The target is a DUF6894 domain-containing protein from Brevundimonas.

Target sequence: MTRFHFHAADGTPFRDRHGEELPDLDAARTVALDILTEMLPSRAVEFWDQKSFSVSVKDETGRLVAVLMTMAVVDPEPLADVPPES

Starting nanobody, numbered sequentially along the chain: QVQLVETGGGLVQAGGSLRLSCVASGGTSNIRRMGWFRQAPGKERDFVAGIMMSGNYTYYQDSVKGRFTISRDNAKNTVYLQMNSLKPEDTAVYYCKAIYRSEEYGFERDYVWGRGTLVTVSS

All structures and binding changes here are computational predictions, not experimental observations.

## Trial 1: Across the CDRs

Should p.Arg32Lys + p.Ser54Trp + p.Tyr59Leu + p.Arg101His be avoided?

Prediction: Yes, binding drops sharply.

In the starting binder, Arg32 forms salt bridges with target Asp34 and Glu38, Ser54 hydrogen-bonds to Asp34, and Arg101 pairs with Glu38. Binder Tyr59 rests on target Leu22, Pro23 and Ala27. The variant cannot be placed reliably, and no single substitution can be blamed.

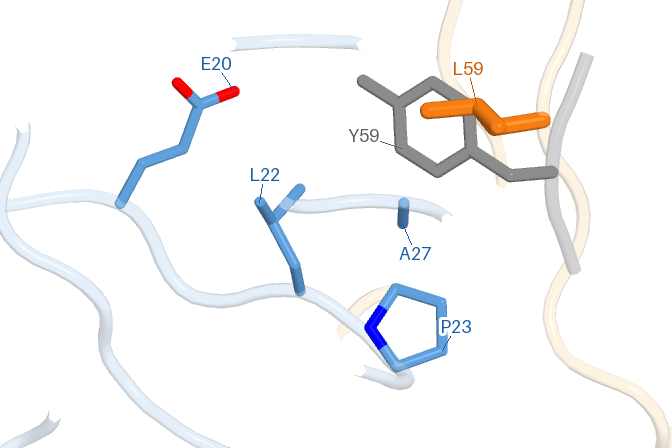
Binder p.Tyr59Leu near target Leu22, Pro23 and Ala27, with the old side chain gray, the new one orange and target residues blue. These views use one predicted model apiece and draw its polar contacts as dashes; the description keeps to bonds found in a majority of the models.

## Trial 2: Position 33

Does p.Arg33Ile reduce the binder's affinity?

Prediction: Yes, affinity seems to decrease.

Arg33, in CDR1, lies against target Val31 and bridges two acids, Glu20 on a strand and Asp34 on a helix. Isoleucine offers hydrocarbon but no charge, which probably explains why no convincing complex emerges.

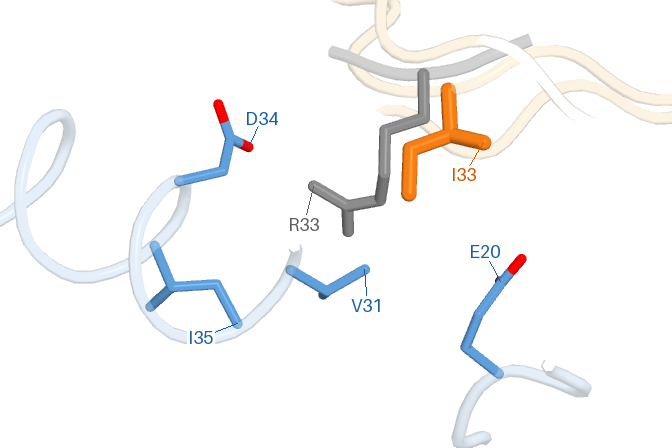
Binder p.Arg33Ile near target Glu20, Val31 and Asp34.

## Trial 3: Position 59

Gain, loss or no change from p.Tyr59Arg?

Prediction: A large loss.

The binding mode becomes uncertain. Although the target has many acids, this CDR2 tyrosine covers nonpolar Leu22, Pro23 and Ala27, a patch that presumably suits a ring better than a flexible, charged chain.

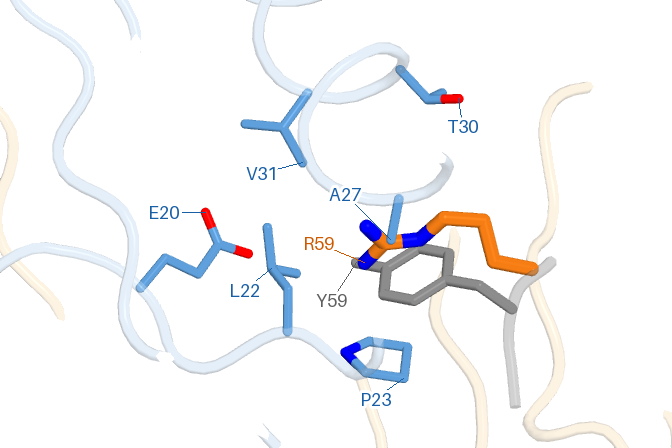
Binder p.Tyr59Arg near target Leu22, Pro23 and Ala27.

## Trial 4: Along CDR3

Does p.Ser102Asp + p.Phe107Tyr + p.Glu108Tyr + p.Arg109Tyr make this a weaker binder?

Prediction: No, a stronger one.

Binder Arg109 only grazed the target, whereas Tyr109 packs on Ile35 and hydrogen-bonds to Glu38. Tyr107 keeps target Phe14 and Arg43 but releases Met39, position 108 gives up its salt bridge to Arg17, and position 102 makes no lasting contact either way. Tyr109 is a plausible contributor, though it is not isolated here. All four substitutions enter the working design.

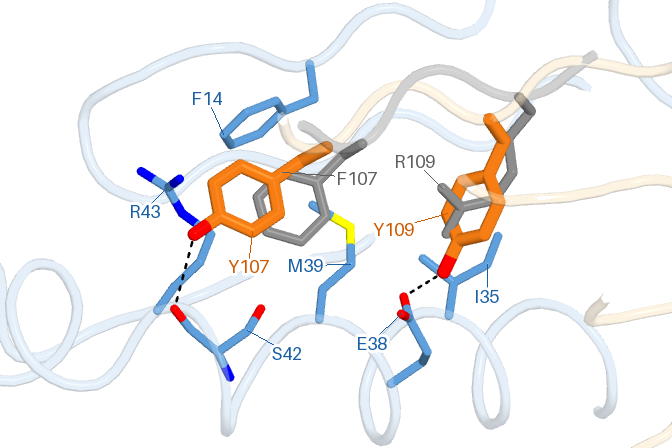
Binder p.Phe107Tyr + p.Arg109Tyr near target Phe14, Ile35, Glu38 and Arg43.

## Trial 5: CDR2 and CDR3

Should p.Met52Ile + p.Met53Trp + p.Asn56Gly + p.Tyr109Thr be avoided?

Prediction: Yes, binding drops.

Binder Ile52 preserves methionine's contacts with target Thr30, Val31 and Asp34, while positions 53 and 56 remain unengaged. The visible cost is at 109, where threonine seems too short to reach Ile35 and Glu38, though the other substitutions may contribute.

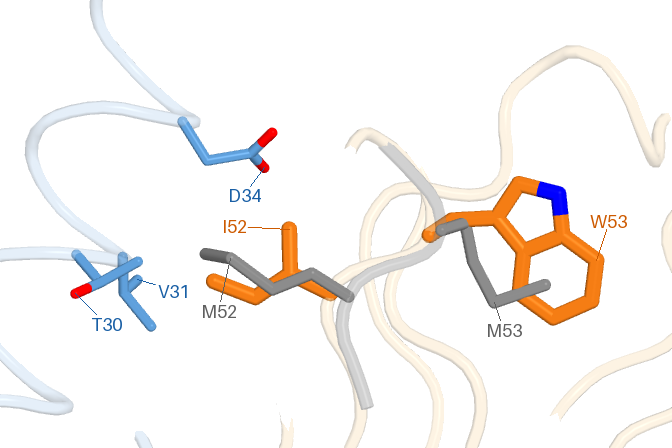
Binder p.Met52Ile + p.Met53Trp near target Thr30, Val31 and Asp34.

## Trial 6: Position 33

Does p.Arg33His lower affinity for the target?

Prediction: Yes, affinity seems to fall steeply.

No dependable arrangement is found. Histidine is polar, but short and mostly uncharged at neutral pH. Like isoleucine, it probably cannot replace arginine's salt bridges to target Glu20 and Asp34.

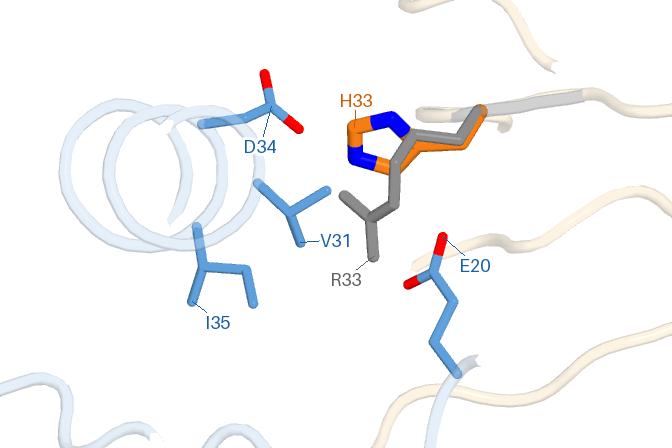
Binder p.Arg33His, laid onto the earlier design's pose, near target Glu20 and Asp34.

## Trial 7: Position 101

Gain, loss or no change from p.Arg101Phe?

Prediction: Loss.

In the working design, CDR3's Arg101 forms a salt bridge with target Glu38 and a hydrogen bond with Ser42. Phenylalanine can make neither and merely brushes Glu38 and Met39. Binder Arg32 regains a salt bridge to Glu38, apparently too little to compensate.

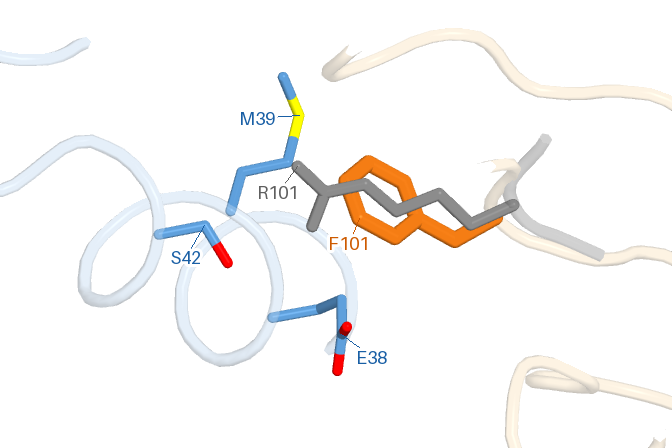
Binder p.Arg101Phe near target Glu38, Met39 and Ser42.

## Trial 8: Position 111

Does p.Tyr111His weaken the binder?

Prediction: No, it strengthens it.

Both rings pack on His18 in a target loop. The difference appears nearby, where binder Tyr108 gains contacts with target Arg15 and Asp16. Perhaps the smaller ring lets CDR3 settle differently. His111 is carried forward.

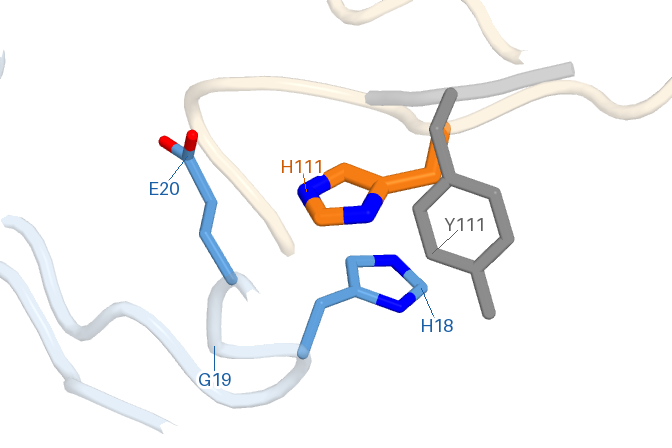
Binder p.Tyr111His near target His18, Gly19 and Glu20.

## Trial 9: Along CDR3

Should p.Ile99Thr + p.Tyr107Phe + p.Tyr108Pro + p.Tyr109Arg be avoided?

Prediction: Yes, binding drops substantially.

Binder Tyr108 now hydrogen-bonds to the backbone of target Phe6 and packs on Phe14, Arg15, Asp16 and Met39; proline retains only Phe14. Arg109 loses the hydrogen bond to Glu38 and hardly reaches Ile35, and Thr99 loosens its contact with Glu20. Phe107 picks up Phe14 and Met39, but the combined losses seem to outweigh that.

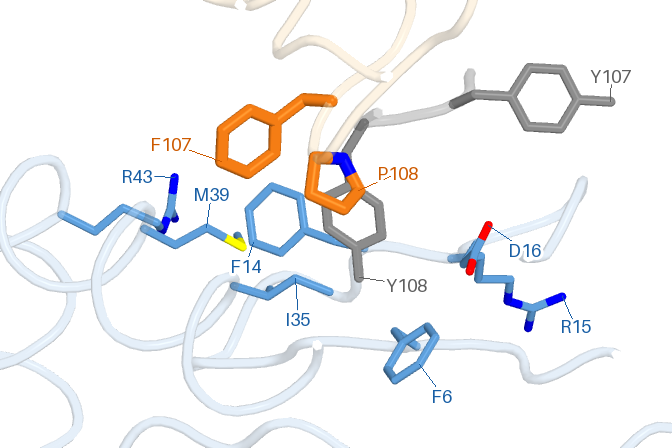
Binder p.Tyr108Pro + p.Tyr107Phe near target Phe6, Phe14 and Met39.

## Trial 10: CDR2 and CDR3

Does p.Tyr57Gln + p.Glu104Asp + p.Tyr107Asp + p.Tyr108Thr reduce affinity?

Prediction: Yes, affinity seems to decrease greatly.

Binder Gln57 keeps target Thr30 but loses Ala27. Positions 104 and 107 contribute little contact before or after. Thr108 only skims Arg15, abandoning tyrosine's broad packing and backbone hydrogen bond. That is the likeliest cause, although the substitutions cannot be separated.

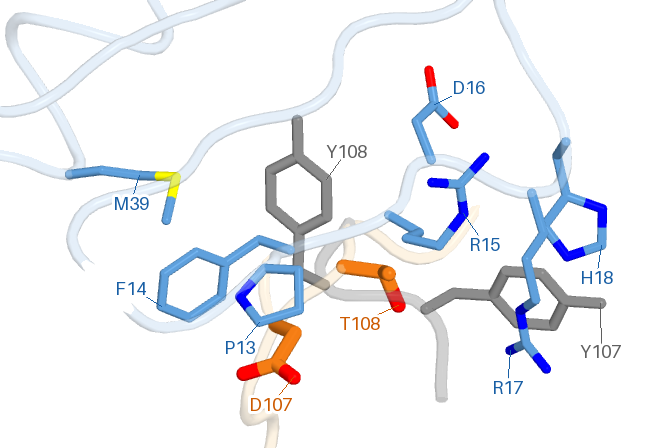
Binder p.Tyr108Thr + p.Tyr107Asp near target Phe14, Arg15 and Asp16.

## Trial 11: Position 52

Gain, loss or no change from p.Met52Val?

Prediction: Gain.

In CDR2, valine keeps target Thr30 and Asp34 while releasing Val31. Binder Asn30 gains a hydrogen bond to Glu38 and Arg32 packs on Asp34, although Phe47 leaves Pro23 and Tyr59 leaves Ala27. The compact side chain may let CDR1 sit closer to the helix. Val52 joins the working design.

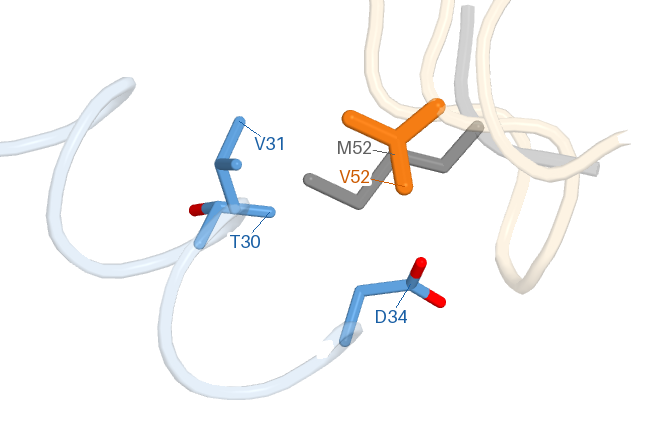
Binder p.Met52Val near target Thr30, Val31 and Asp34.

## Trial 12: Position 109

Does p.Tyr109Trp make this a weaker binder?

Prediction: Yes, much weaker.

Tyr109 packs on target Ile35, Glu38 and Met39 and hydrogen-bonds to Glu38. Tryptophan holds only Ile35, and the Glu38 hydrogen bond from binder Asn30 also disappears. The larger ring has a hydrogen-bond donor, but apparently cannot place it where tyrosine's hydroxyl sits.

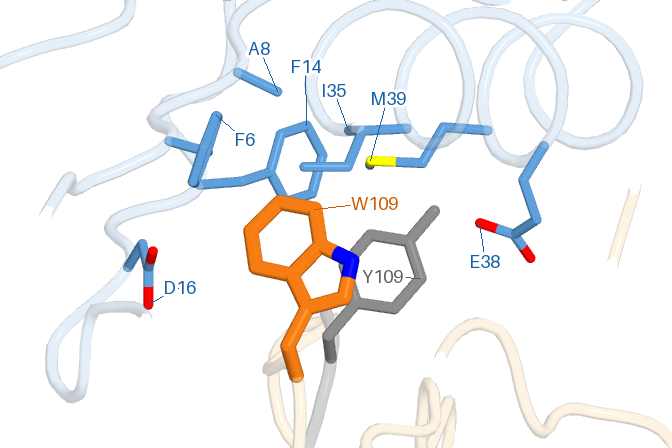
Binder p.Tyr109Trp near target Ile35, Glu38 and Met39.

## Trial 13: Across the CDRs

Should p.Arg32Asn + p.Tyr57Trp + p.Tyr59Leu + p.Arg101Lys be avoided?

Prediction: Yes, binding falls sharply.

These substitutions alter the arginines paired with target Asp34 and Glu38, along with the tyrosines covering Leu22, Pro23, Ala27 and Thr30. The variant has no trustworthy pose, so whether lysine alone could stand in for binder Arg101 remains open.

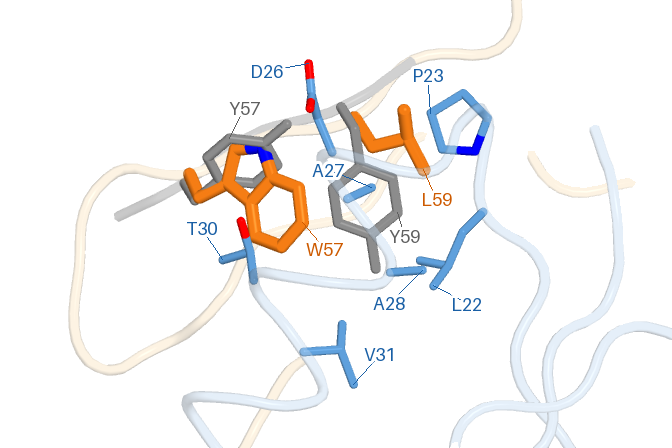
Binder p.Tyr57Trp + p.Tyr59Leu, laid onto the earlier design's pose, near target Leu22, Pro23, Ala27 and Thr30.

## Trial 14: Position 99

Does p.Ile99Tyr reduce the binder's affinity?

Prediction: Yes, it seems to decrease markedly.

Both side chains pack on target Glu20, so the local contact does not explain the result. Elsewhere, binder Asn30 loses its hydrogen bond to Glu38, Arg32 its packing on Asp34, and Phe47 its contact with Glu21. The bulkier ring may shift the whole binder.

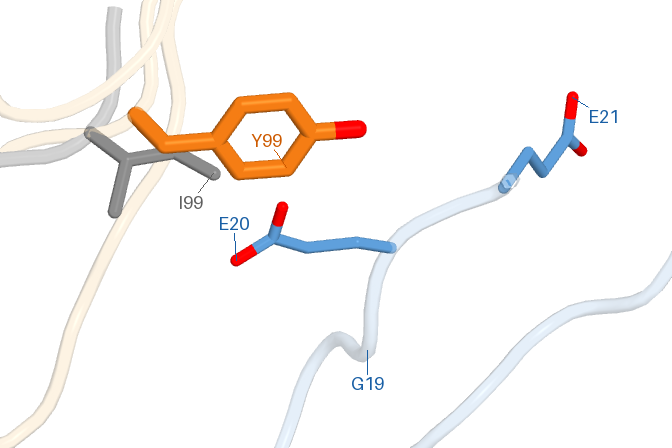
Binder p.Ile99Tyr near target Gly19, Glu20 and Glu21.

## Trial 15: CDR2 and CDR3

Gain, loss or no change from p.Tyr59His + p.Arg101Pro + p.Tyr107Phe + p.Tyr109Phe?

Prediction: A large loss.

Binder His59 trades target Leu22 for Ala27 and Thr30, and Phe107 adds Met39 and Arg43. However, Pro101 forfeits the bonds to Glu38 and Ser42, Phe109 cannot hydrogen-bond to Glu38, and Tyr108 loses its bond to Phe6. The added packing seems a poor exchange for these polar links.

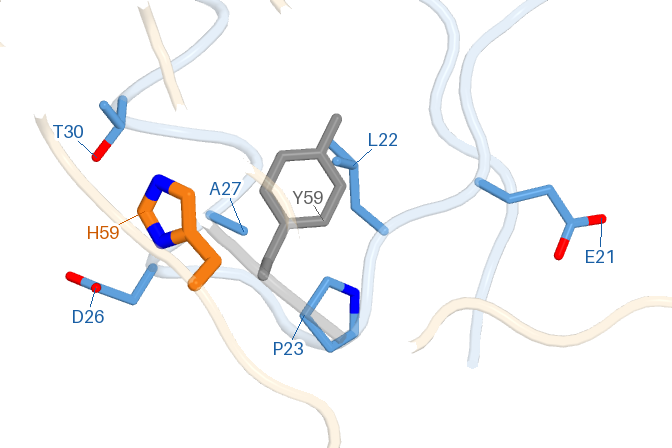
Binder p.Tyr59His near target Leu22, Pro23, Ala27 and Thr30.

## Trial 16: Position 109

Does p.Tyr109Phe alone weaken the binder?

Prediction: Yes, considerably.

Only a hydroxyl is removed, yet the ring loses both its hydrogen bond to target Glu38 and its packing on Glu38 and Met39, retaining Ile35. As the tryptophan trial suggested, that hydroxyl probably anchors the ring against the helix.

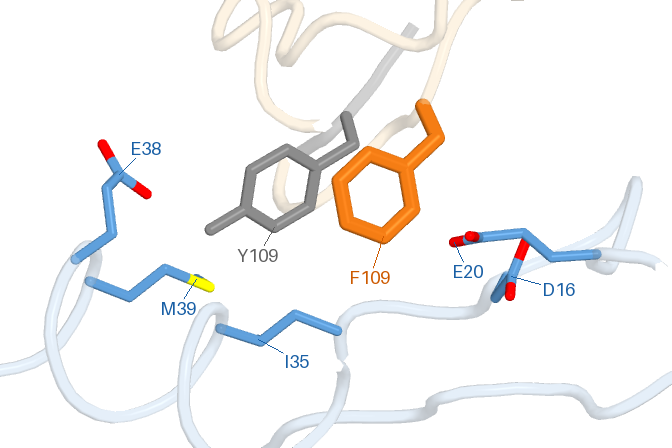
Binder p.Tyr109Phe near target Ile35, Glu38 and Met39.

## Trial 17: Position 30

Should p.Asn30Arg be avoided?

Prediction: Yes, binding drops.

Asn30, in CDR1, packs on and hydrogen-bonds to target Glu38. Arginine might be expected to form a salt bridge there, but makes no persistent contact. Binder Tyr108 also loses its packing on target Ala8. A nearby opposite charge does not guarantee a pairing.

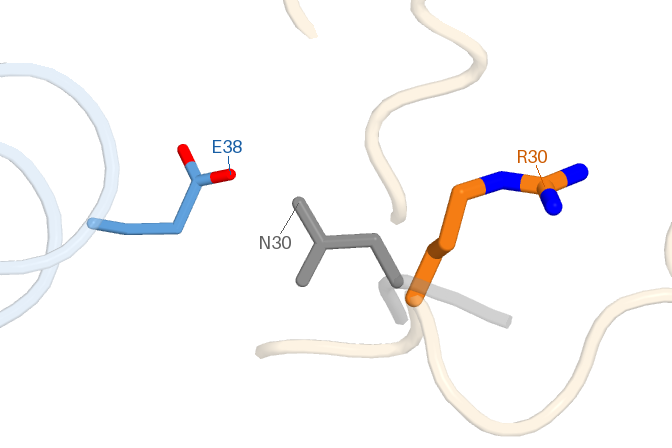
Binder p.Asn30Arg near target Glu38.

## Trial 18: Position 32

Does p.Arg32Tyr reduce affinity?

Prediction: Yes, affinity seems to fall a long way.

Binder Arg32 lies along target Asp34 and Glu38 and forms a salt bridge with Asp34. With tyrosine, the complex cannot be modelled with confidence. This acidic face probably needs arginine's charge and reach together, though lysine was tried only in combination.

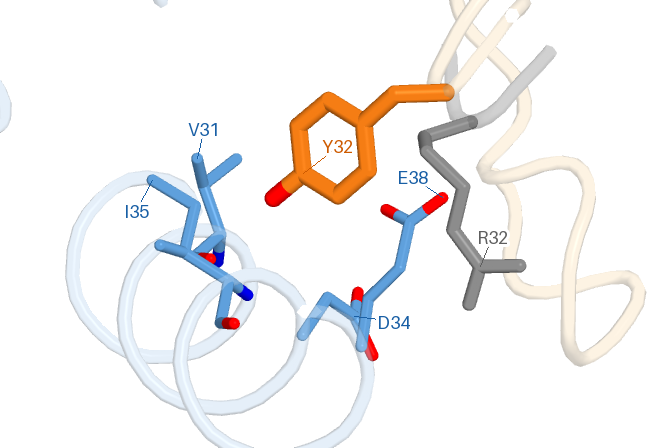
Binder p.Arg32Tyr near target Asp34 and Glu38.

## Trial 19: Position 30

Gain, loss or no change from p.Asn30Lys?

Prediction: Essentially no change.

Like arginine, lysine fails to hold target Glu38. Asparagine's hydrogen bond therefore seems dispensable, and its loss alone cannot explain why arginine fares worse. The working design keeps Asn30.

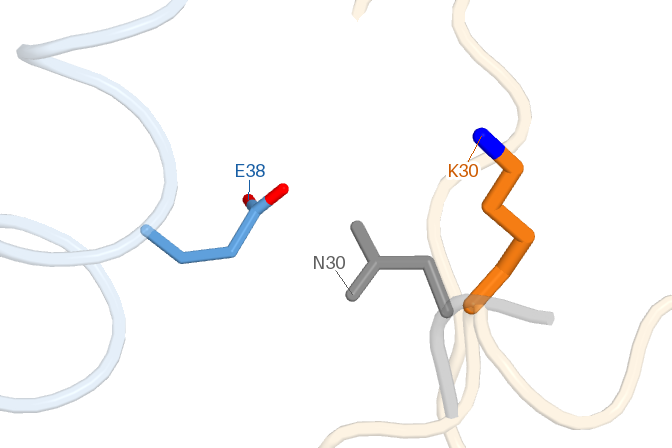
Binder p.Asn30Lys near target Glu38.

## What the target wants

The best design carries p.Met52Val + p.Ser102Asp + p.Phe107Tyr + p.Glu108Tyr + p.Arg109Tyr + p.Tyr111His. It has a confidently modelled interface and is predicted to bind far better than the starting nanobody.

Final sequence: QVQLVETGGGLVQAGGSLRLSCVASGGTSNIRRMGWFRQAPGKERDFVAGIVMSGNYTYYQDSVKGRFTISRDNAKNTVYLQMNSLKPEDTAVYYCKAIYRDEEYGYYYDHVWGRGTLVTVSS

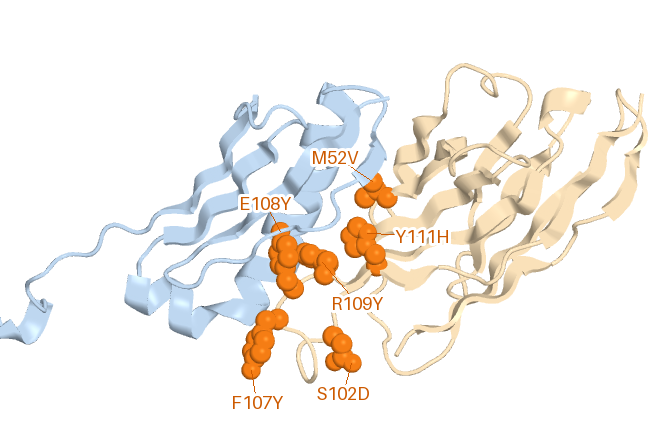
The final complex, with the target pale blue, the binder pale orange and side chains that differ from the start as orange spheres.

The predictions favor arginines at binder positions 32, 33 and 101, facing the target acids Glu20, Asp34 and Glu38. They favor tyrosine at 109, where the ring covers Ile35 and Met39 and the hydroxyl reaches Glu38, and at 59, over Leu22 and Pro23. Tyr108, spanning Phe14 to Asp16 and bonding to the Phe6 backbone, also looks valuable, as do Tyr57 and Ser54 on the helix, though none of these three was changed alone.

Elsewhere the predictions prefer modest size: valine at binder position 52, isoleucine at 99 and histidine at 111. They argue against neutralizing the three arginines, removing the hydroxyl or enlarging the ring at 109, putting a bulky ring at 99, and adding arginine at 30 or 59 simply because the target is acidic.